# A nanobody against the charged face of phosphoribosyl-ATP pyrophosphatase

How do you grip a surface crowded with charges that water already solvates well? That was the problem posed by phosphoribosyl-ATP pyrophosphatase from Pseudomonadota, where the site consisted of helices bearing acidic and basic side chains, with a polar loop alongside. Every structure and binding effect I describe was predicted by a model, and none should be taken as an experimental finding.

The target: MSEFDALLKELYELVRERKDSGMNNSYTAALFKKGRSRIAQKVGEEAVETVIAAMKGDKKELIDESADLMFHLFVLLAEADVTLDEVIYELQKRRMKRDNDRD

The starting nanobody: QVQLQESGGGLVQPGGSLRLSCAASGRTPRKFTDGWFRQAPGKGREFVASITSRFGTTDYTDSVKGRFTISRDNAKNTMYLQMNNLKPEDTATYYCARLPNNRDPEYPEYYDHWGQGTQVTVSS

I number residues sequentially along each chain, without an antibody numbering scheme. At the start, the binder's CDR1 faced a cluster of target acids, including Glu65. CDR2 lay along the target's helical surface from Lys34 to Ile52, and CDR3 reached toward Tyr27 and the loop from Asn24 to Ser26. Each round altered the running best, which was replaced only when a variant improved on it.

## CDR2 along the helices

The D59T variant, set against the starting design, was a weaker predicted binder. Asp59 in CDR2 had formed salt bridges with the target's Lys34 and Arg38. With threonine there, the model could not place the nanobody reliably. I infer that a small, neutral hydroxyl was a poor replacement for a carboxylate facing positive charges.

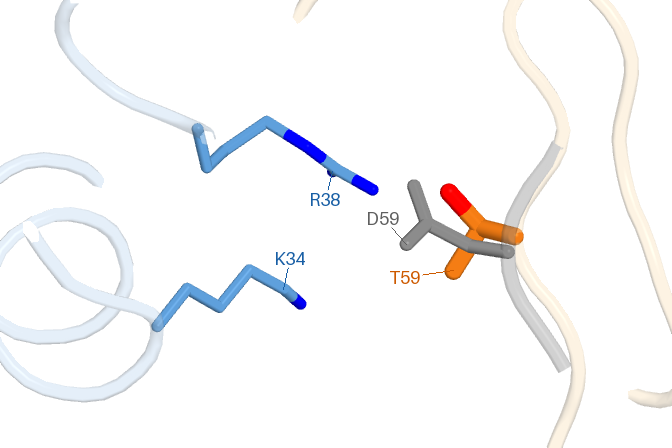
D59T beside Lys34 and Arg38, with the old side chain in gray, the new one in orange and target residues in blue. Throughout, dashed lines are the polar contacts of just the one model drawn; some don't hold up in repeat predictions, and the text doesn't count them.

R54Q seemed to diminish predicted affinity. Arg54, also in CDR2, had rested against the target's Glu49 and Ile52 and paired its charge with Glu49. The glutamine variant gave no trustworthy complex to inspect. Glutamine can donate hydrogen bonds, but it lacks arginine's reach and charge, which plausibly mattered here.

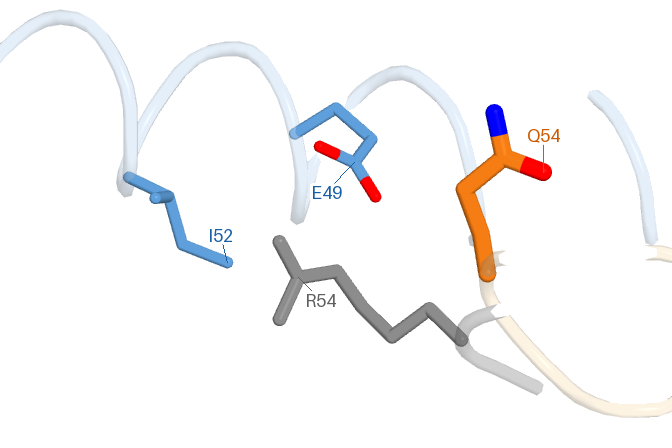
R54Q with the target's Glu49 and Ile52.

## CDR3 at the loop, CDR1 at the acids

Next came D104N with Y107R, and the modelled binding was stronger than that of the running best. Both sat in CDR3. Asn104 lay against the target's Tyr27, as the aspartate had, while the hydrogen bond from position 107 moved from the backbone of the target's Asn24 to that of Asn25. Each substitution made the binder more positive, which may have suited an acid-rich site, though I could not divide the credit. Both were carried forward.

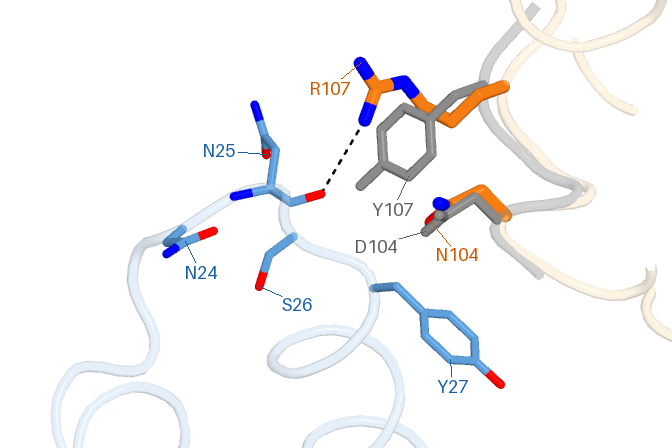
D104N and Y107R with target residues Asn24, Asn25, Ser26 and Tyr27.

If I had to sum up the prediction for K31H with R103Y, it would be much worse. Lys31 in CDR1 had made salt bridges with the target's Glu46, Glu65 and Asp68, and Arg103 in CDR3 had paired with Asp68 while leaning on Tyr27. No dependable binding arrangement emerged. Histidine is mostly uncharged at neutral pH, so this pair probably left Asp68 without a positive partner.

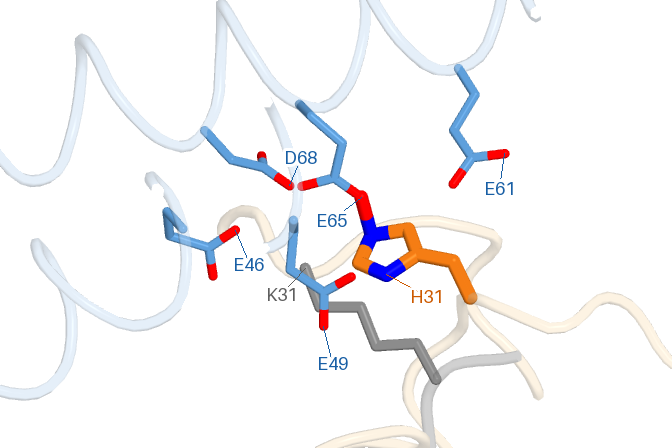
K31H among the target's Glu46, Glu49, Glu61, Glu65 and Asp68.

The variant with R30E and N104Y, set against the running best, was predicted to bind more weakly. Arg30 in CDR1 had bridged to the target's Glu49, Glu61 and Glu65, despite the like charge of Lys56 nearby. Glutamate paired with Lys56 but gave up the acids, while Tyr104 kept the contact with the target's Tyr27. The charge reversal looked like a poor trade, although it was not tested alone.

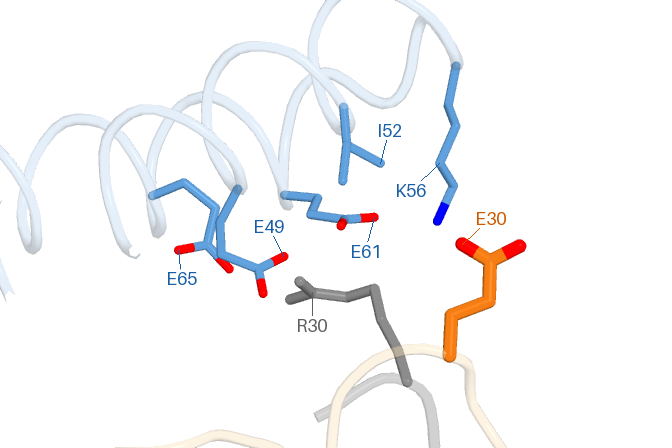
R30E with the target's Glu49, Ile52, Lys56, Glu61 and Glu65.

## CDR2 and its partners in the other loops

S53N seemed to enhance affinity in the model. Neither serine nor asparagine at this CDR2 position held a lasting contact with the target, and the neighbouring Arg54 lost its packing against the target's Glu49 and Ile52, keeping the salt bridge. The contacts did not explain the gain; an effect on loop shape is only a guess. Asn53 joined the running best.

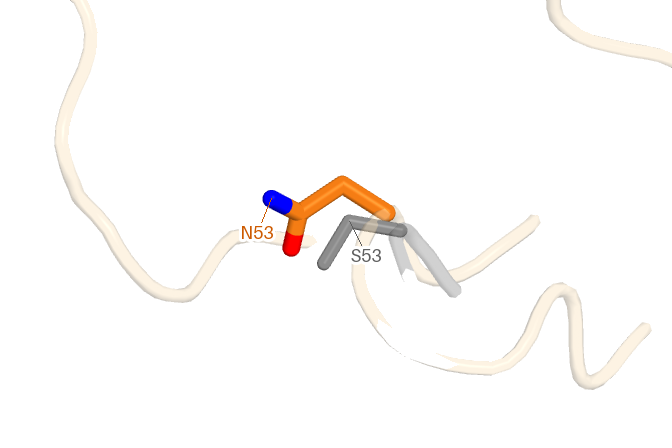
S53N, with no target residue near enough to be drawn.

For F55K with R103M, computed binding was far weaker than that of the running best. Phe55 in CDR2 had covered the target's Glu45, Val48 and Glu49, and Arg103 had engaged Tyr27 and Asp68. The model settled on no convincing complex. Lysine might look attractive beside glutamates, but it offers no flat face to cover valine, and methionine cannot form a salt bridge. Either loss could have contributed.

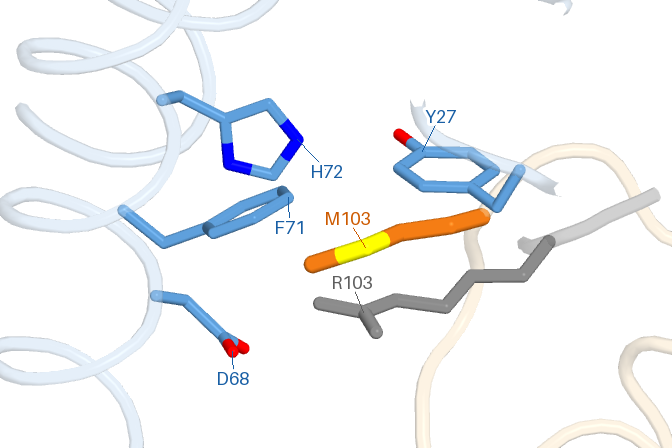
R103M with the target's Tyr27, Asp68, Phe71 and His72.

My verdict on K31R with R54H, as predicted, was much worse. Arg31 kept the salt bridges to the target's Glu46 and Glu65, but lost Asp68 and came near the positive Lys42. His54 made a hydrogen bond to the target's Glu49 in place of a salt bridge. Perhaps the bulkier arginine fitted less well than lysine, or perhaps position 54 again missed its charge.

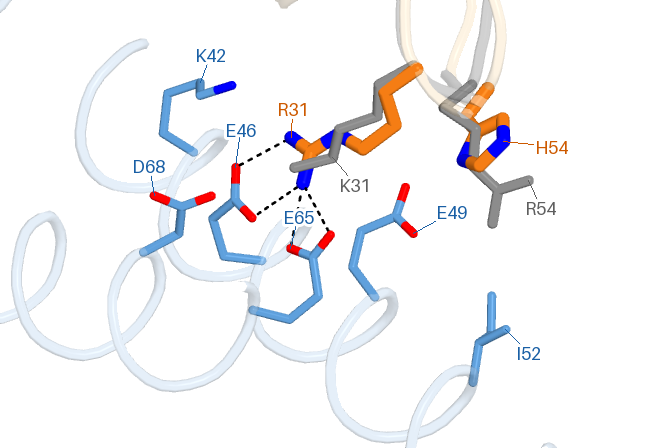
K31R and R54H with the target's Lys42, Glu46, Glu49, Ile52, Glu65 and Asp68.

The D59N variant, compared with the running best, was a far weaker predicted binder. Asp59's salt bridges to the target's Lys34 and Arg38 were no longer possible, and the nanobody's placement became uncertain. This was an informative comparison, because asparagine has nearly the shape of aspartate. Together with the threonine result, it pointed to the negative charge itself.

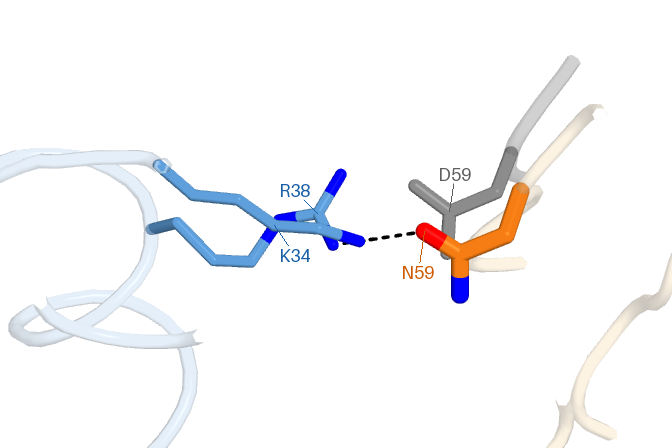
D59N beside the target's Lys34 and Arg38.

## Around the target's Tyr27

R103P appeared to lower predicted affinity. Proline only grazed the target's Tyr27 and lost the salt bridge to Asp68. Elsewhere in CDR3, Arg107 settled against the target's Asn25 and Tyr110 hydrogen-bonded to its backbone, but this evidently did not compensate. Proline also restricts the backbone, so the cost could have come from loop shape as well as lost contacts. The running best kept Arg103.

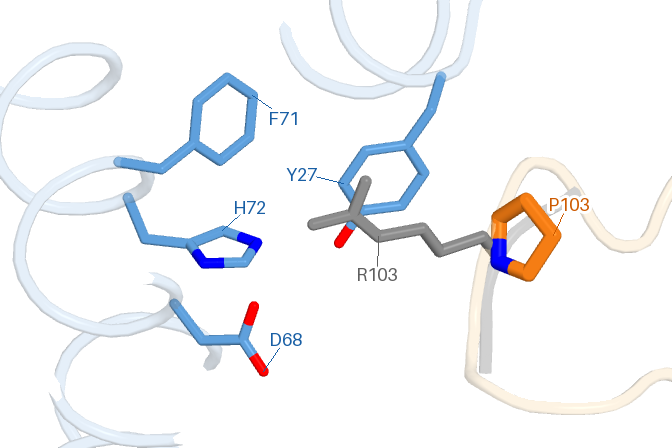
R103P with the target's Tyr27, Asp68, Phe71 and His72.

With R30S and R103Y together, modelled binding was far weaker than that of the running best. Tyr103 looked comfortable, lying against the target's Tyr27, Asp68 and His72 and hydrogen-bonding to Asp68. The binder's Arg54 regained its packing on Glu49, though near the like-charged Lys56, and Asn104 bonded to the backbone of Tyr27. Ser30, however, made no persistent contact. I suspect that the new interactions could not repay the salt bridges lost from both arginines.

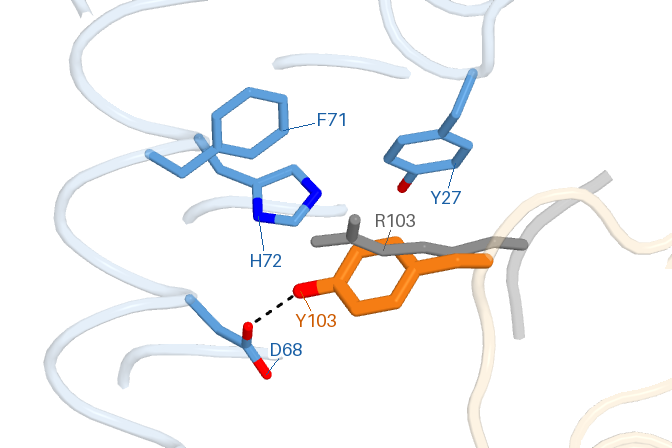
R103Y with the target's Tyr27, Asp68, Phe71 and His72.

## The Val48 patch and the surrounding loops

If I had to put the prediction for F55W with L99I in a word, it would be better. Trp55 still covered the target's Glu45 and Val48, and now hydrogen-bonded to Glu49. An indole offers both a broad face and an NH donor, a plausible match for a nonpolar spot bordered by acids. Ile99 in CDR3 stayed clear of the target, as leucine had, but may have contributed indirectly.

The rest of the interface shifted too. The binder's Lys31 pressed against Glu65 and Tyr110 bonded to the backbone of Asn25, while Arg103 lost Asp68 and both it and Asn104 eased away from Tyr27. So Arg103's salt bridge was apparently dispensable in this setting. Both substitutions were kept.

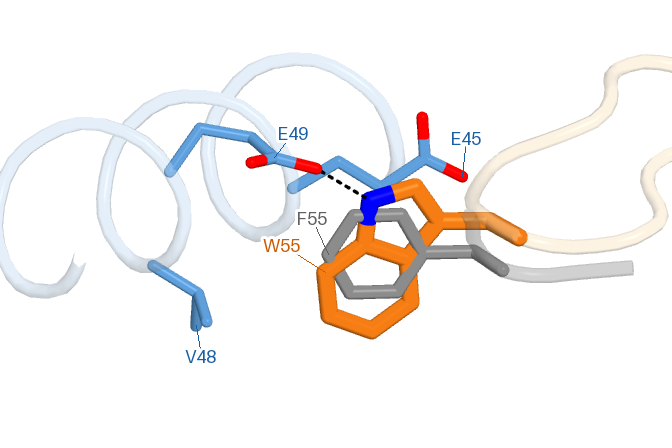
F55W with the target's Glu45, Val48 and Glu49.

The P105Y variant, set against this new running best, was expected to bind more weakly. Pro105 in CDR3 had made no stable target contact, and tyrosine merely brushed the target's Lys34 and Arg38. Arg103 returned to Tyr27 and Arg107 bonded to the backbone of Asn25, while Tyr110 lost its own bond to that backbone. The reshuffling suggested that proline had helped to shape the loop.

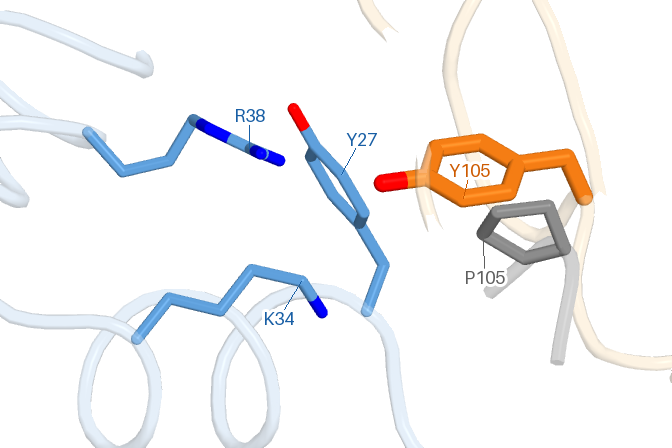
P105Y with the target's Tyr27, Lys34 and Arg38.

T57I with R103K seemed to reduce computed affinity. Thr57 in CDR2 had hydrogen-bonded to the target's Gln41 and Glu45. Isoleucine lay against those residues and Arg38, but had no hydroxyl to offer them. Lys103 only skimmed the target's Tyr27, like the arginine before it. Covering polar groups without bonding to them seemed the likelier cost, though the pair left that unproven.

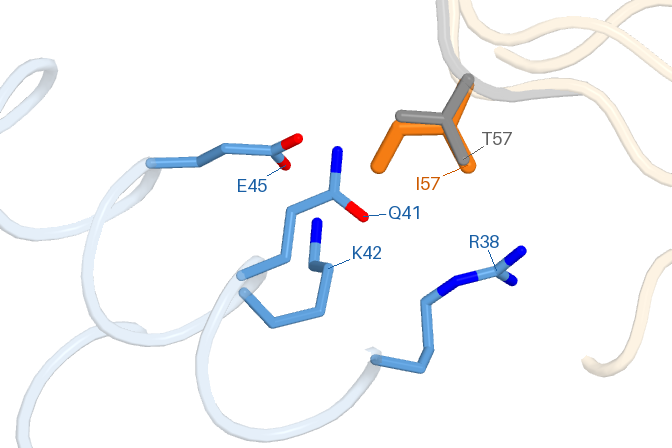
T57I with the target's Arg38, Gln41, Lys42 and Glu45.

Then came R30Y with W55F, whose predicted binding was weaker than that of the running best. Tyr30 rested on the target's Glu61 and hydrogen-bonded to Glu65, but could not reproduce arginine's salt bridges. Phe55 restored the earlier packing and gave up the hydrogen bond to the target's Glu49. Both changes weakened the polar pairing with the acids, and I could not separate their effects.

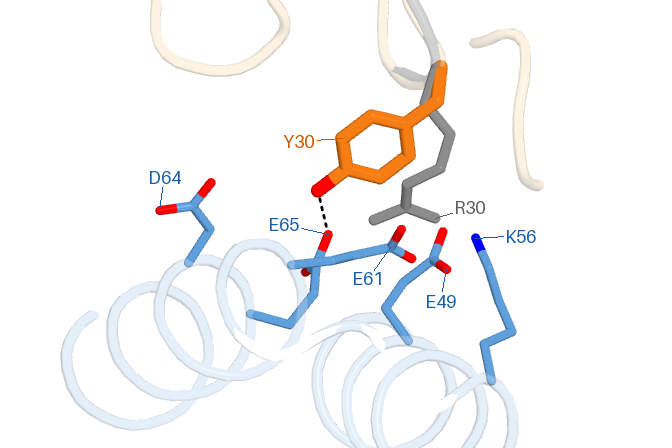
R30Y with the target's Glu49, Lys56, Glu61, Asp64 and Glu65.

I would sum up the modelled effect of K31H with W55I as much worse. The pair removed Lys31's charge from among the target's Glu46, Glu65 and Asp68, and replaced the indole over Val48 with a smaller, branched side chain. No credible docking remained. As before, His31 came with a second substitution, so the case against it was suggestive only.

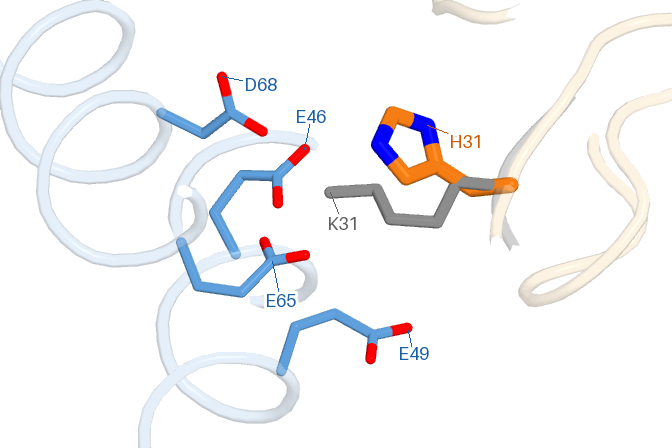
K31H, with the variant laid onto the earlier design's pose, beside the target's Glu46, Glu49, Glu65 and Asp68.

## The Asn25 loop and the basic patch

The Y110D variant, set against the running best, was a roughly equivalent predicted binder. Tyr110 in CDR3 had lain against the target's Asn25 and bonded to its backbone, whereas aspartate made no sustained contact. That visible interaction apparently contributed little on balance. The running best retained tyrosine.

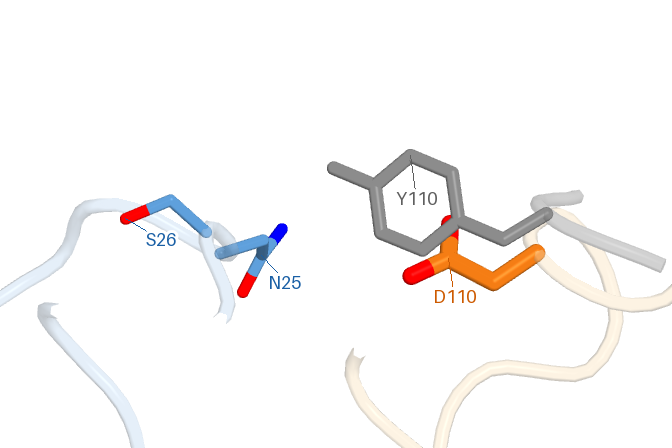
Y110D beside the target's Asn25 and Ser26.

D59H with N101I seemed to diminish predicted affinity sharply. His59 leaned on the target's Lys34, but the salt bridges to Lys34 and Arg38 were gone. In CDR3, Asn101 had made no regular contact, and isoleucine scarcely reached the target's Lys42. The result fitted the earlier losses of charge at position 59, although Ile101 may have added to the cost.

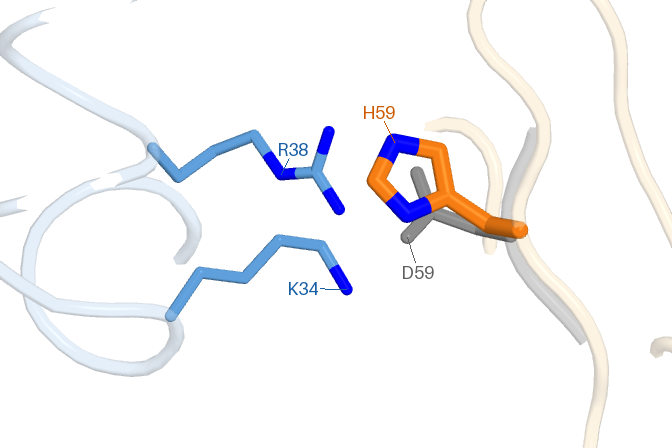
D59H beside the target's Lys34 and Arg38.

## What the target wants

The best design overall carried S53N, F55W, L99I, D104N and Y107R. It was predicted to bind far better than the start, with moderate confidence in the modelled interface.

Its sequence: QVQLQESGGGLVQPGGSLRLSCAASGRTPRKFTDGWFRQAPGKGREFVASITNRWGTTDYTDSVKGRFTISRDNAKNTMYLQMNNLKPEDTATYYCARIPNNRNPERPEYYDHWGQGTQVTVSS

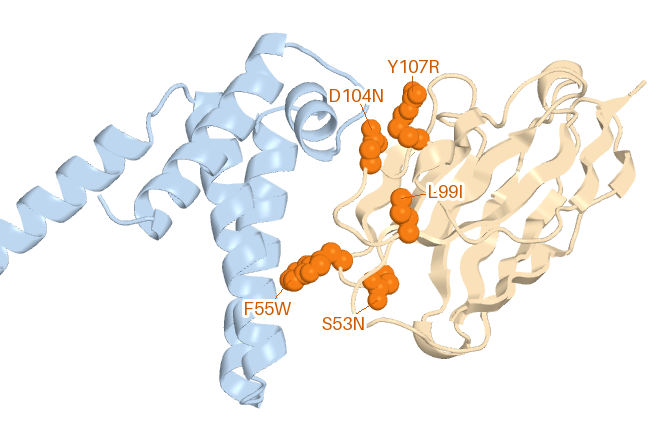
The whole final complex, with the target in pale blue, the binder in pale orange and side chains that differ from the start as orange spheres.

The predictions favored matching charge patch by patch. The clearest evidence, from single substitutions, was for the binder's Asp59 facing the target's Lys34 and Arg38, and for Arg54 facing Glu49. They also favored Arg30 and Lys31 against the acidic cluster, a donor-bearing aromatic such as Trp55 over Val48, and the hydroxyl of Thr57 beside Gln41 and Glu45, although those positions were only changed in pairs.

In CDR3, the favored combination was Asn104 and Arg107, which ended up hydrogen-bonded to the target's Asn24 backbone and Asn25, respectively. Glu106 retained its salt bridge to the target's Lys34 but was never varied, and position 110 tolerated a very different side chain. Asn53 and Pro105 were preferred without steady target contacts, perhaps for the shapes they gave their loops.

The predictions argued against proline at position 103 and against losing the aromatic ring at 55. Above all, they argued against trading the charges at binder positions 30, 31, 54 and 59 for neutral side chains, even ones that could still pack or hydrogen-bond.